# Nanobody design against a PqqD family protein from Thiodictyon

A histidine on a β-strand is the most distinctive residue of this site, lying between a glutamate on the same strand and the leucines of a nearby helix. It belongs to the target, an HPr-rel-A system PqqD family protein from Thiodictyon, and the binder was a nanobody (VHH). All structures and outcomes described here were computed rather than measured.

Target sequence: MLSSASNRPPLYEVCPADKLVWAHWEADSSLYHRGTGETHLLSPLPTEIVRTLERGPLTLTELAAVLAGVCETPDSADWQDKLGRILGDLMALEIVDRRDDED

Starting nanobody: QVQLVESGGGSVQAGGSLRLSCAASGRTISNYAMAWFRQAPGKERENVAVINSSGSITYYAESVKGRFTISRDNAKNTVYLQMNSLKPEDTAVYYCAAAKDYVSALRGEGGVDYWGQGTQVTVSS

Modelled complex:
Amino acid sequence: MLSSASNRPPLYEVCPADKLVWAHWEADSSLYHRGTGETHLLSPLPTEIVRTLERGPLTLTELAAVLAGVCETPDSADWQDKLGRILGDLMALEIVDRRDDED
Amino acid sequence: QVQLVESGGGSVQAGGSLRLSCAASGRTISNYAMAWFRQAPGKERENVAVINSSGSITYYAESVKGRFTISRDNAKNTVYLQMNSLKPEDTAVYYCAAAKDYVSALRGEGGVDYWGQGTQVTVSS
Repeated sequence: MLSSASNRPPLYEVCPADKLVWAHWEADSSLYHRGTGETHLLSPLPTEIVRTLERGPLTLTELAAVLAGVCETPDSADWQDKLGRILGDLMALEIVDRRDDED
Repeated sequence: QVQLVESGGGSVQAGGSLRLSCAASGRTISNYAMAWFRQAPGKERENVAVINSSGSITYYAESVKGRFTISRDNAKNTVYLQMNSLKPEDTAVYYCAAAKDYVSALRGEGGVDYWGQGTQVTVSS
């Protein structure tokens, strides 16, 4: 389904960079959010999601295509569903925002 | 309906280790965020660790960071808490919790859909 100019697919973006503090360990990353005061441990996939979005906003479809290449996995419906669920968690943690360009 | 049953609790000397298990029945927990909470006598129930449905995002209370590890095995419908370097302050009843999303599990209480019955952990000095 194609969106019109008024119904473009939502863009996902990282919250302002000054809100996040990264710490790197061998396997996982630690991410502290200054606004919530919470620290969360991210495995490589959610880490790569946030790092990719730091380079610029993407739609779910664009993000899924980029990460499918990086992770060497098919860009399937299951892959996009998996990413969507992780994005939902990251949005609830205020690490990622969804922008519906309808303003 | 989901039922959660904790096991693996018991008594151990300080510096020891225990592994708690939480077996779920009734339906799969693969789409639930899971958490461990604990309650010491005279204290409020507090969050210990949380894991999202895929296992890709976790949270630990400051008092347990580096010592406890939450994990899940969705194929066995089970969540675990590996507790190392135990201290007397870790003595409590430990509860398994399931919630529809990570933030609900993180906040606890009304955000939790299912609670286990709890298992006692006692750490002696």

Positions are numbered sequentially along each chain, not by an antibody scheme. In the starting model, the binder's CDR2 ran alongside the target's strand, with backbone hydrogen bonds from Ser56 to target Ser43 and from Thr58 to target Leu41. CDR3 reached target Glu38, His40 and the helix bearing Asp89 and Leu93. Each round changed the incumbent, meaning the best design up to that point.

## Round 1: Y59R

Were Y59R adopted, the models indicated, the target would be held far more weakly. Tyr59 in CDR2 had rested against target His40, and with arginine the complex could not be modelled reliably. A flexible, charged chain was probably a poor substitute for a ring against the histidine. The starting design remained the incumbent.

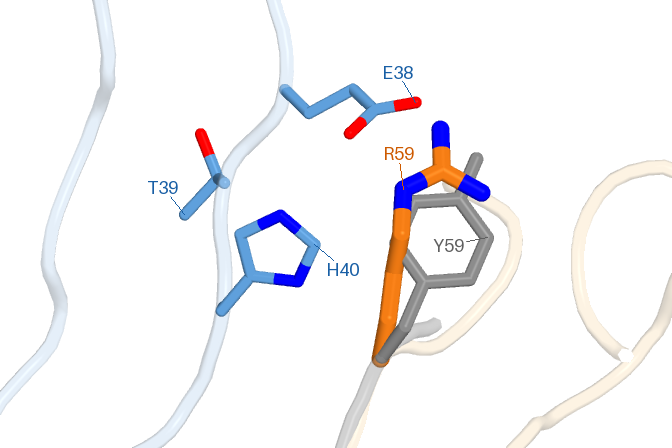
Y59R beside target Glu38, Thr39 and His40, with the old side chain in gray, the new one in orange and target residues in blue. Each close-up shows one of several predicted models, with close polar atoms joined by dashes; a bond that most other predictions lack is treated as absent in the text.

## Round 2: T58S+Y59Q

T58S+Y59Q in the binder was expected to lower affinity for the target. Ser58 kept the backbone bond to target Leu41, while Gln59 stayed against target His40 and added a hydrogen bond to it. Elsewhere, binder Ser56 lost a secondary hydrogen bond to Ser43, and binder Arg107 lost its salt bridge to Glu38. The new bond apparently did not offset the losses, though neither change could be blamed alone. Both were dropped.

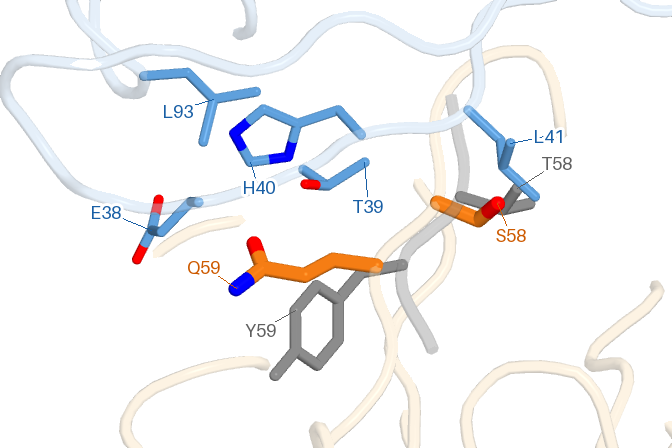
T58S+Y59Q with target Glu38, His40, Leu41 and Leu93.

## Round 3: N31T

N31T was likely a wash. Asn31 in CDR1 had no consistent contact with the target, and threonine only grazed target Arg85. An exchange of small polar residues at the rim plausibly mattered little, and the incumbent stayed.

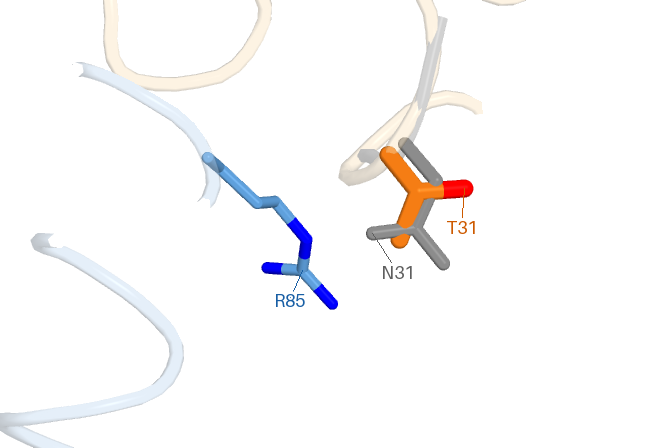
N31T near target Arg85.

## Round 4: Y102R

With Y102R, the predicted hold on the target was far weaker. Tyr102 in CDR3 had spanned strand and helix, hydrogen-bonding to target His40 and lying against His40, Asp89 and Leu93. The arginine variant gave no dependable structure and was discarded. Although arginine might have paired with Asp89, this partly hydrophobic spot seemed better suited to a ring.

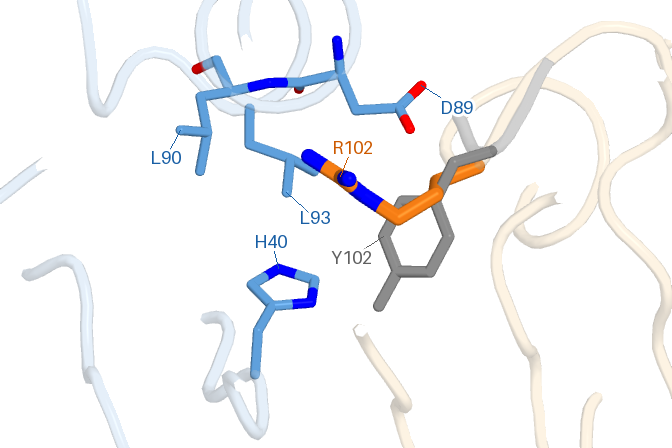
Y102R laid onto the earlier design's pose, with target His40, Asp89, Leu90 and Leu93.

## Round 5: V103L+R107K

V103L+R107K, both in CDR3, was expected to reduce affinity. Val103 had touched target Ala92 and Leu93, whereas leucine met only Ala92. Arg107 had formed a salt bridge with target Glu38, but lysine, despite its equal charge, found no lasting partner. Either loss could have accounted for the result, and the pair was not kept.

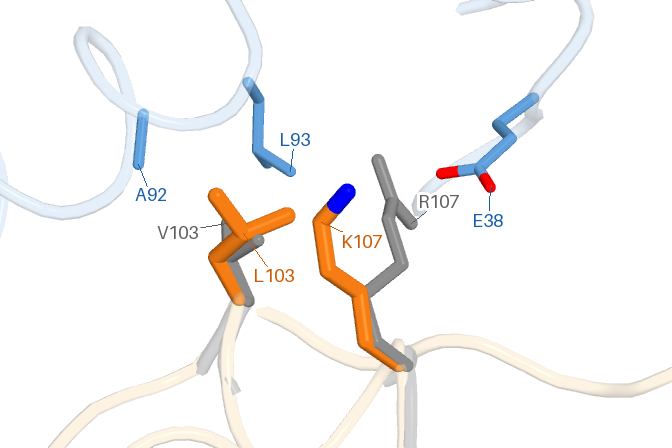
V103L+R107K with target Glu38, Ala92 and Leu93.

## Round 6: V103R

V103R was likely an improvement. Valine had offered only nonpolar contact with target Ala92 and Leu93. Arginine still lay along Leu93, but it also hydrogen-bonded to the backbone of Ala92 and took over the Glu38 salt bridge from binder Arg107. Its long chain and charged tip apparently let one residue engage both helix and strand. This design became the incumbent.

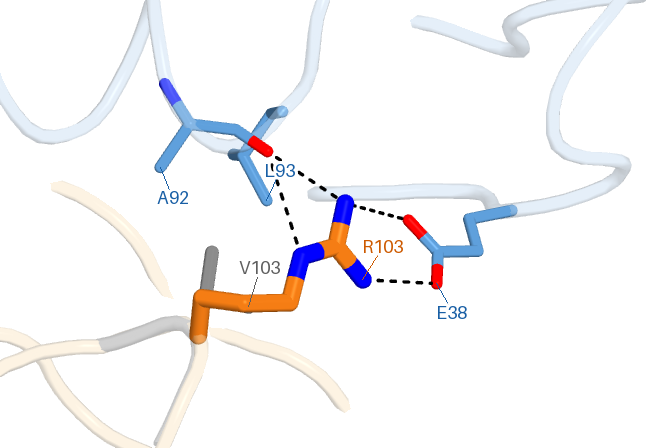
V103R with target Glu38, Ala92 and Leu93.

## Round 7: A33N+T58I

Once A33N+T58I was adopted, the modelled target was held more tightly. In CDR1, Asn33 brushed target Asp89, where alanine had made no regular contact. In CDR2, Ile58 preserved the backbone bond to target Leu41 and added side-chain contact with it.

Other binder residues adjusted. Ile57 gained contact with Leu42 and Tyr59 with Glu38, while Tyr102 lost both its hydrogen bond and its contact with His40, and Arg103 left Leu93. A closer fit of CDR2 along the strand may have outweighed these losses, but the credit could not be divided between the changes. Both entered the incumbent.

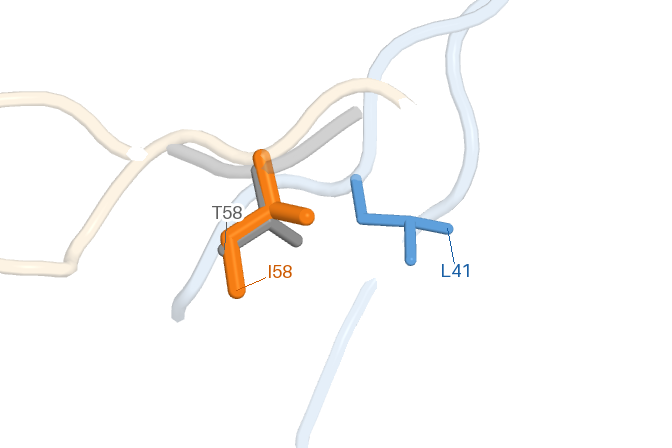
T58I beside target Leu41.

## Round 8: S56W

S56W in the binder was expected to lower affinity sharply. Ser56 had sat against target Pro46 while bonding to the backbone of Ser43, and tryptophan left no credible model of the complex. The large indole may have disturbed this close approach of the two backbones. Serine was retained.

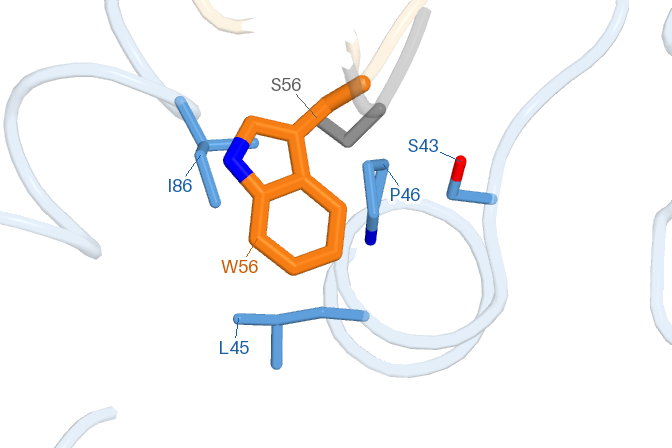
S56W with target Ser43, Leu45, Pro46 and Ile86.

## Round 9: Y59R

Y59R, tried on the updated incumbent, was likely a large setback. Tyr59 by then touched both target Glu38 and His40. Arginine kept contact with His40 alone and formed no salt bridge with the glutamate. As in the first round, the tyrosine ring appeared to suit this stretch of strand better, and it stayed.

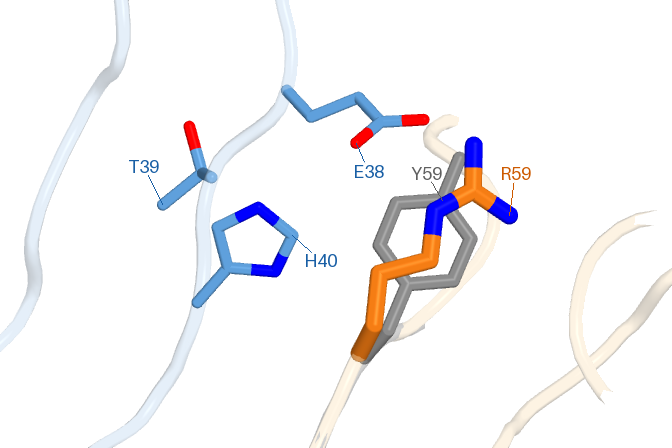
Y59R with target Glu38, Thr39 and His40.

## Round 10: S56A+I58V

Had S56A+I58V been adopted, the predicted grip would have been far weaker. Ala56 kept the backbone bond to target Ser43 and the contact with Pro46, and even gained a further hydrogen bond to Ser43. Val58 kept its backbone bond to target Leu41 but lost the side-chain contact. These modest differences did not explain so large a drop, and the incumbent stood.

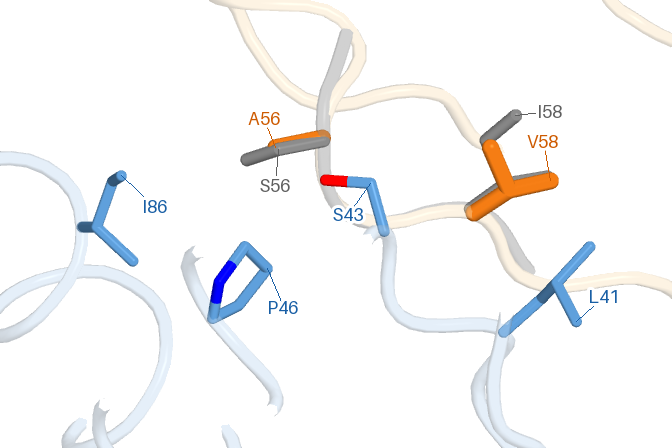
S56A+I58V with target Leu41, Ser43, Pro46 and Ile86.

## Round 11: R103I

R103I was expected to cost the binder a great deal of affinity. Arg103 had bridged to target Glu38 and bonded to the backbone of Ala92, neither of which a hydrocarbon side chain can do. No trustworthy placement emerged for the variant, consistent with those polar links anchoring CDR3. Arginine was kept.

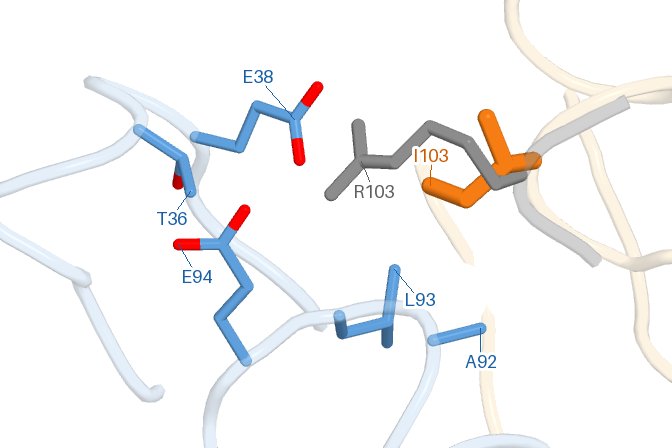
R103I with target Glu38, Ala92, Leu93 and Glu94.

## Round 12: S30D+I57V

S30D+I57V was likely a major step backward. Position 30 in CDR1 stayed clear of the target with either residue. In CDR2, Ile57 had reached target Leu42, Pro46 and Leu90, but the shorter valine missed Leu90, and neighbouring Ile58 lost its side-chain contact with Leu41. An underfilled hydrophobic patch was a plausible cause, although an indirect effect of the new charge could not be excluded. Neither change was carried forward.

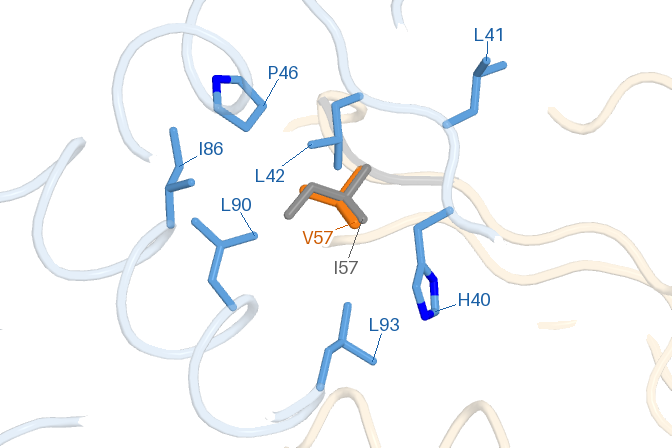
I57V with target Leu41, Leu42, Pro46 and Leu90.

## Round 13: I57F+Y102F

With I57F+Y102F in place, the target was predicted to be held far more loosely. Ile57 had nestled among target Leu42, Pro46 and Leu90, and Tyr102 had lain against Asp89 and Leu93. The variant could not be positioned with any certainty and was rejected. Crowding at 57, loss of the hydroxyl at 102, or both might have been responsible.

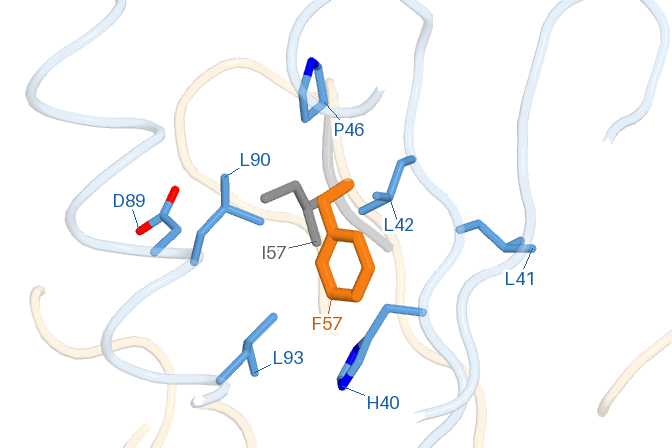
I57F laid onto the earlier design's pose, with target Leu42, Pro46, Leu90 and Leu93.

## Round 14: S54D

S54D in the binder was expected to raise affinity for the target. Ser54 in CDR2 had only skimmed target Ile86, and aspartate kept that light touch while adding another with Lys82. No salt bridge was seen, but a negative charge near target Lys82 and Arg85 could have supplied longer-range attraction. The change joined the incumbent.

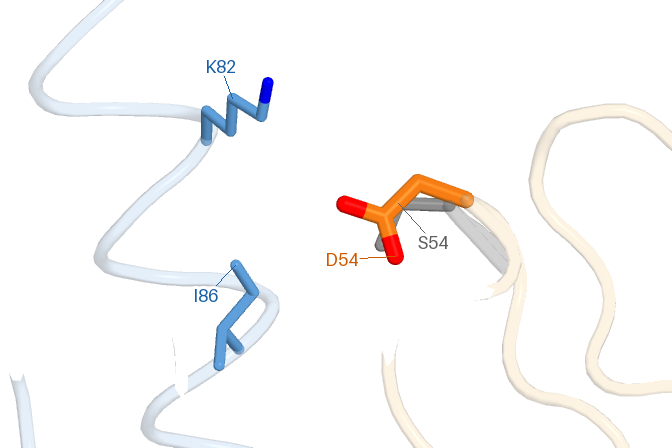
S54D near target Lys82 and Ile86.

## Round 15: R103I

R103I, repeated with Asp54 present, was likely a severe setback. Isoleucine made only glancing contact with target Ala92, replacing arginine's salt bridge to Glu38 and hydrogen bond to the Ala92 backbone. The gain in CDR2 evidently did not make those links dispensable, and Arg103 stayed.

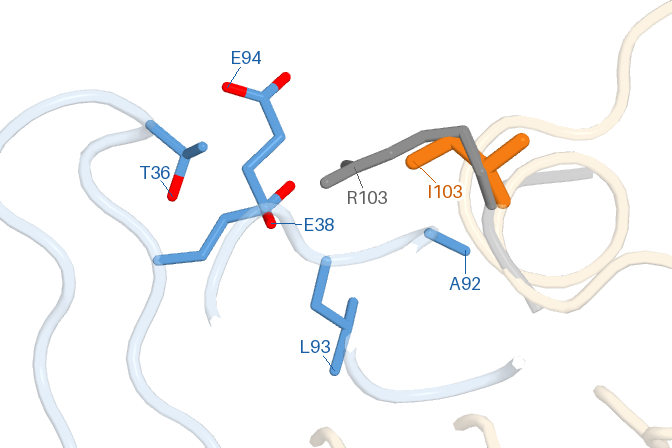
R103I with target Glu38, Ala92, Leu93 and Glu94.

## Round 16: I58V

Were I58V adopted, the target would be held about equally tightly, by prediction. Valine kept the backbone bond to target Leu41 and gave up the side-chain contact, which therefore seemed to be worth little. This also pointed to S56A as the likelier cause of the drop in round 10, although that design lacked Asp54. The incumbent kept Ile58.

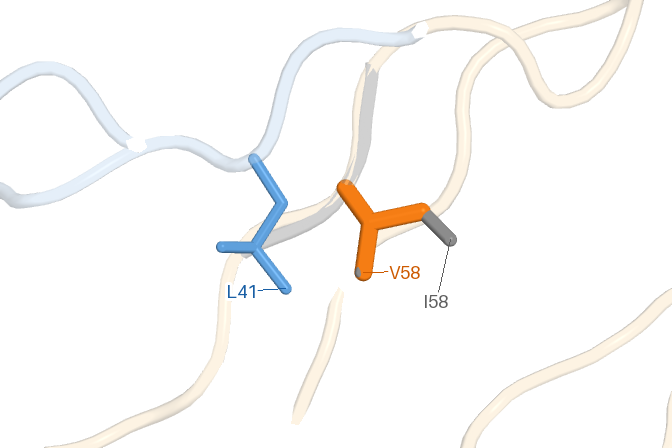
I58V beside target Leu41.

## Round 17: S56H

S56H was expected to weaken binding greatly. Histidine preserved serine's backbone bond to target Ser43 and its contact with Pro46, added a hydrogen bond to Ser43, and also pressed against Ser43, Leu45 and Ile86. The richer contacts did not explain the outcome. Since designs with small alanine and bulky tryptophan had also fared badly, serine may have combined the size and polarity this spot required. It was retained.

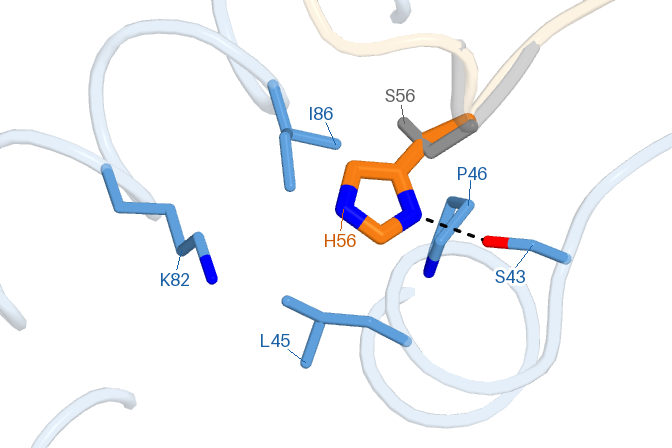
S56H with target Ser43, Leu45, Pro46, Lys82 and Ile86.

## Round 18: R103D

R103D was likely a setback. Aspartate touched target Ala92 but reproduced neither arginine's bond to that residue's backbone nor its salt bridge to Glu38. It also brought negative charge near target Glu38 and Glu94. Yet the predicted loss was smaller than with isoleucine, so the missing arginine interactions explained the results better than repulsion did. The incumbent was unchanged.

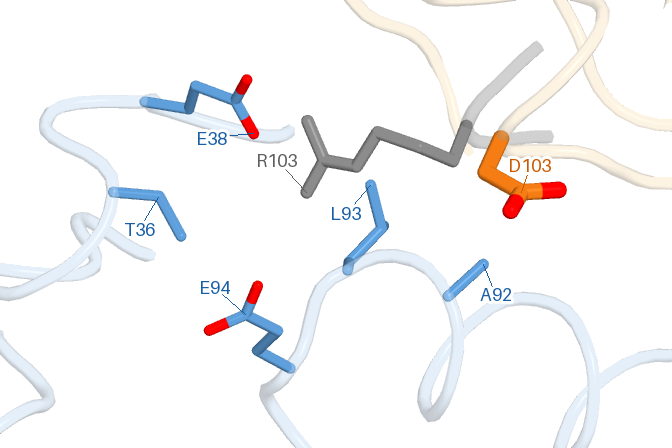
R103D with target Glu38, Ala92, Leu93 and Glu94.

## Round 19: N52F

With N52F, the computed hold on the target was far weaker. Asn52 in CDR2 had hydrogen-bonded to target Asp89, and the phenylalanine variant yielded no convincing complex. Placing a bulky nonpolar ring beside the carboxylate probably both crowded it and removed its partner. The change was discarded.

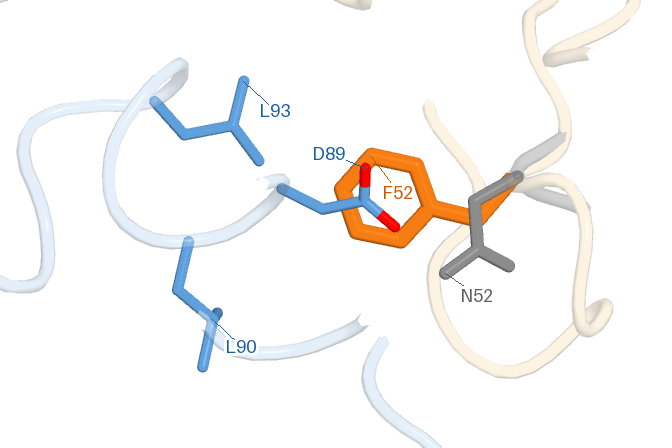
N52F laid onto the earlier design's pose, with target Asp89, Leu90 and Leu93.

## The final design

The best design overall came from round 14 and carried A33N+S54D+T58I+V103R. It was predicted to bind far better than the starting nanobody, and its interface was modelled with confidence.

Final sequence: QVQLVESGGGSVQAGGSLRLSCAASGRTISNYNMAWFRQAPGKERENVAVINSDGSIIYYAESVKGRFTISRDNAKNTVYLQMNSLKPEDTAVYYCAAAKDYRSALRGEGGVDYWGQGTQVTVSS

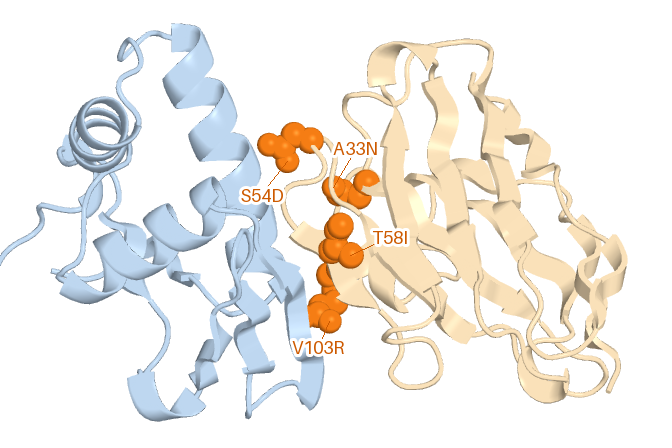
The whole final complex, with the target in pale blue, the binder in pale orange and the side chains that differ from the start as orange spheres.

## What the target wanted from a binder

The predictions favored a CDR2 paired with the target's strand edge, through backbone bonds from binder positions 56 and 58 to Ser43 and Leu41. Position 56 did best as serine, while 58 accepted isoleucine or valine. Ile57 fitted the hydrophobic patch of target Leu42, Pro46 and Leu90, and designs with a smaller or larger residue there fared badly, though always alongside a second change. Tyr59 supplied a ring against target Glu38 and His40, and framework Tyr60 lay against Leu41.

Along the target's helix, the models favored a small hydrogen-bond donor at binder position 52 for Asp89, tyrosine at 102 against Asp89 and Leu93, and aspartate at 54 near Lys82. Arginine was the best residue tried at 103, linking target Glu38 to the backbone of Ala92.

The predictions argued against bulky rings at 52 or 56, arginine in place of Tyr59 or Tyr102, and isoleucine or aspartate in place of Arg103. Extra contacts alone were a poor guide, since several variants gained hydrogen bonds and still lost predicted affinity.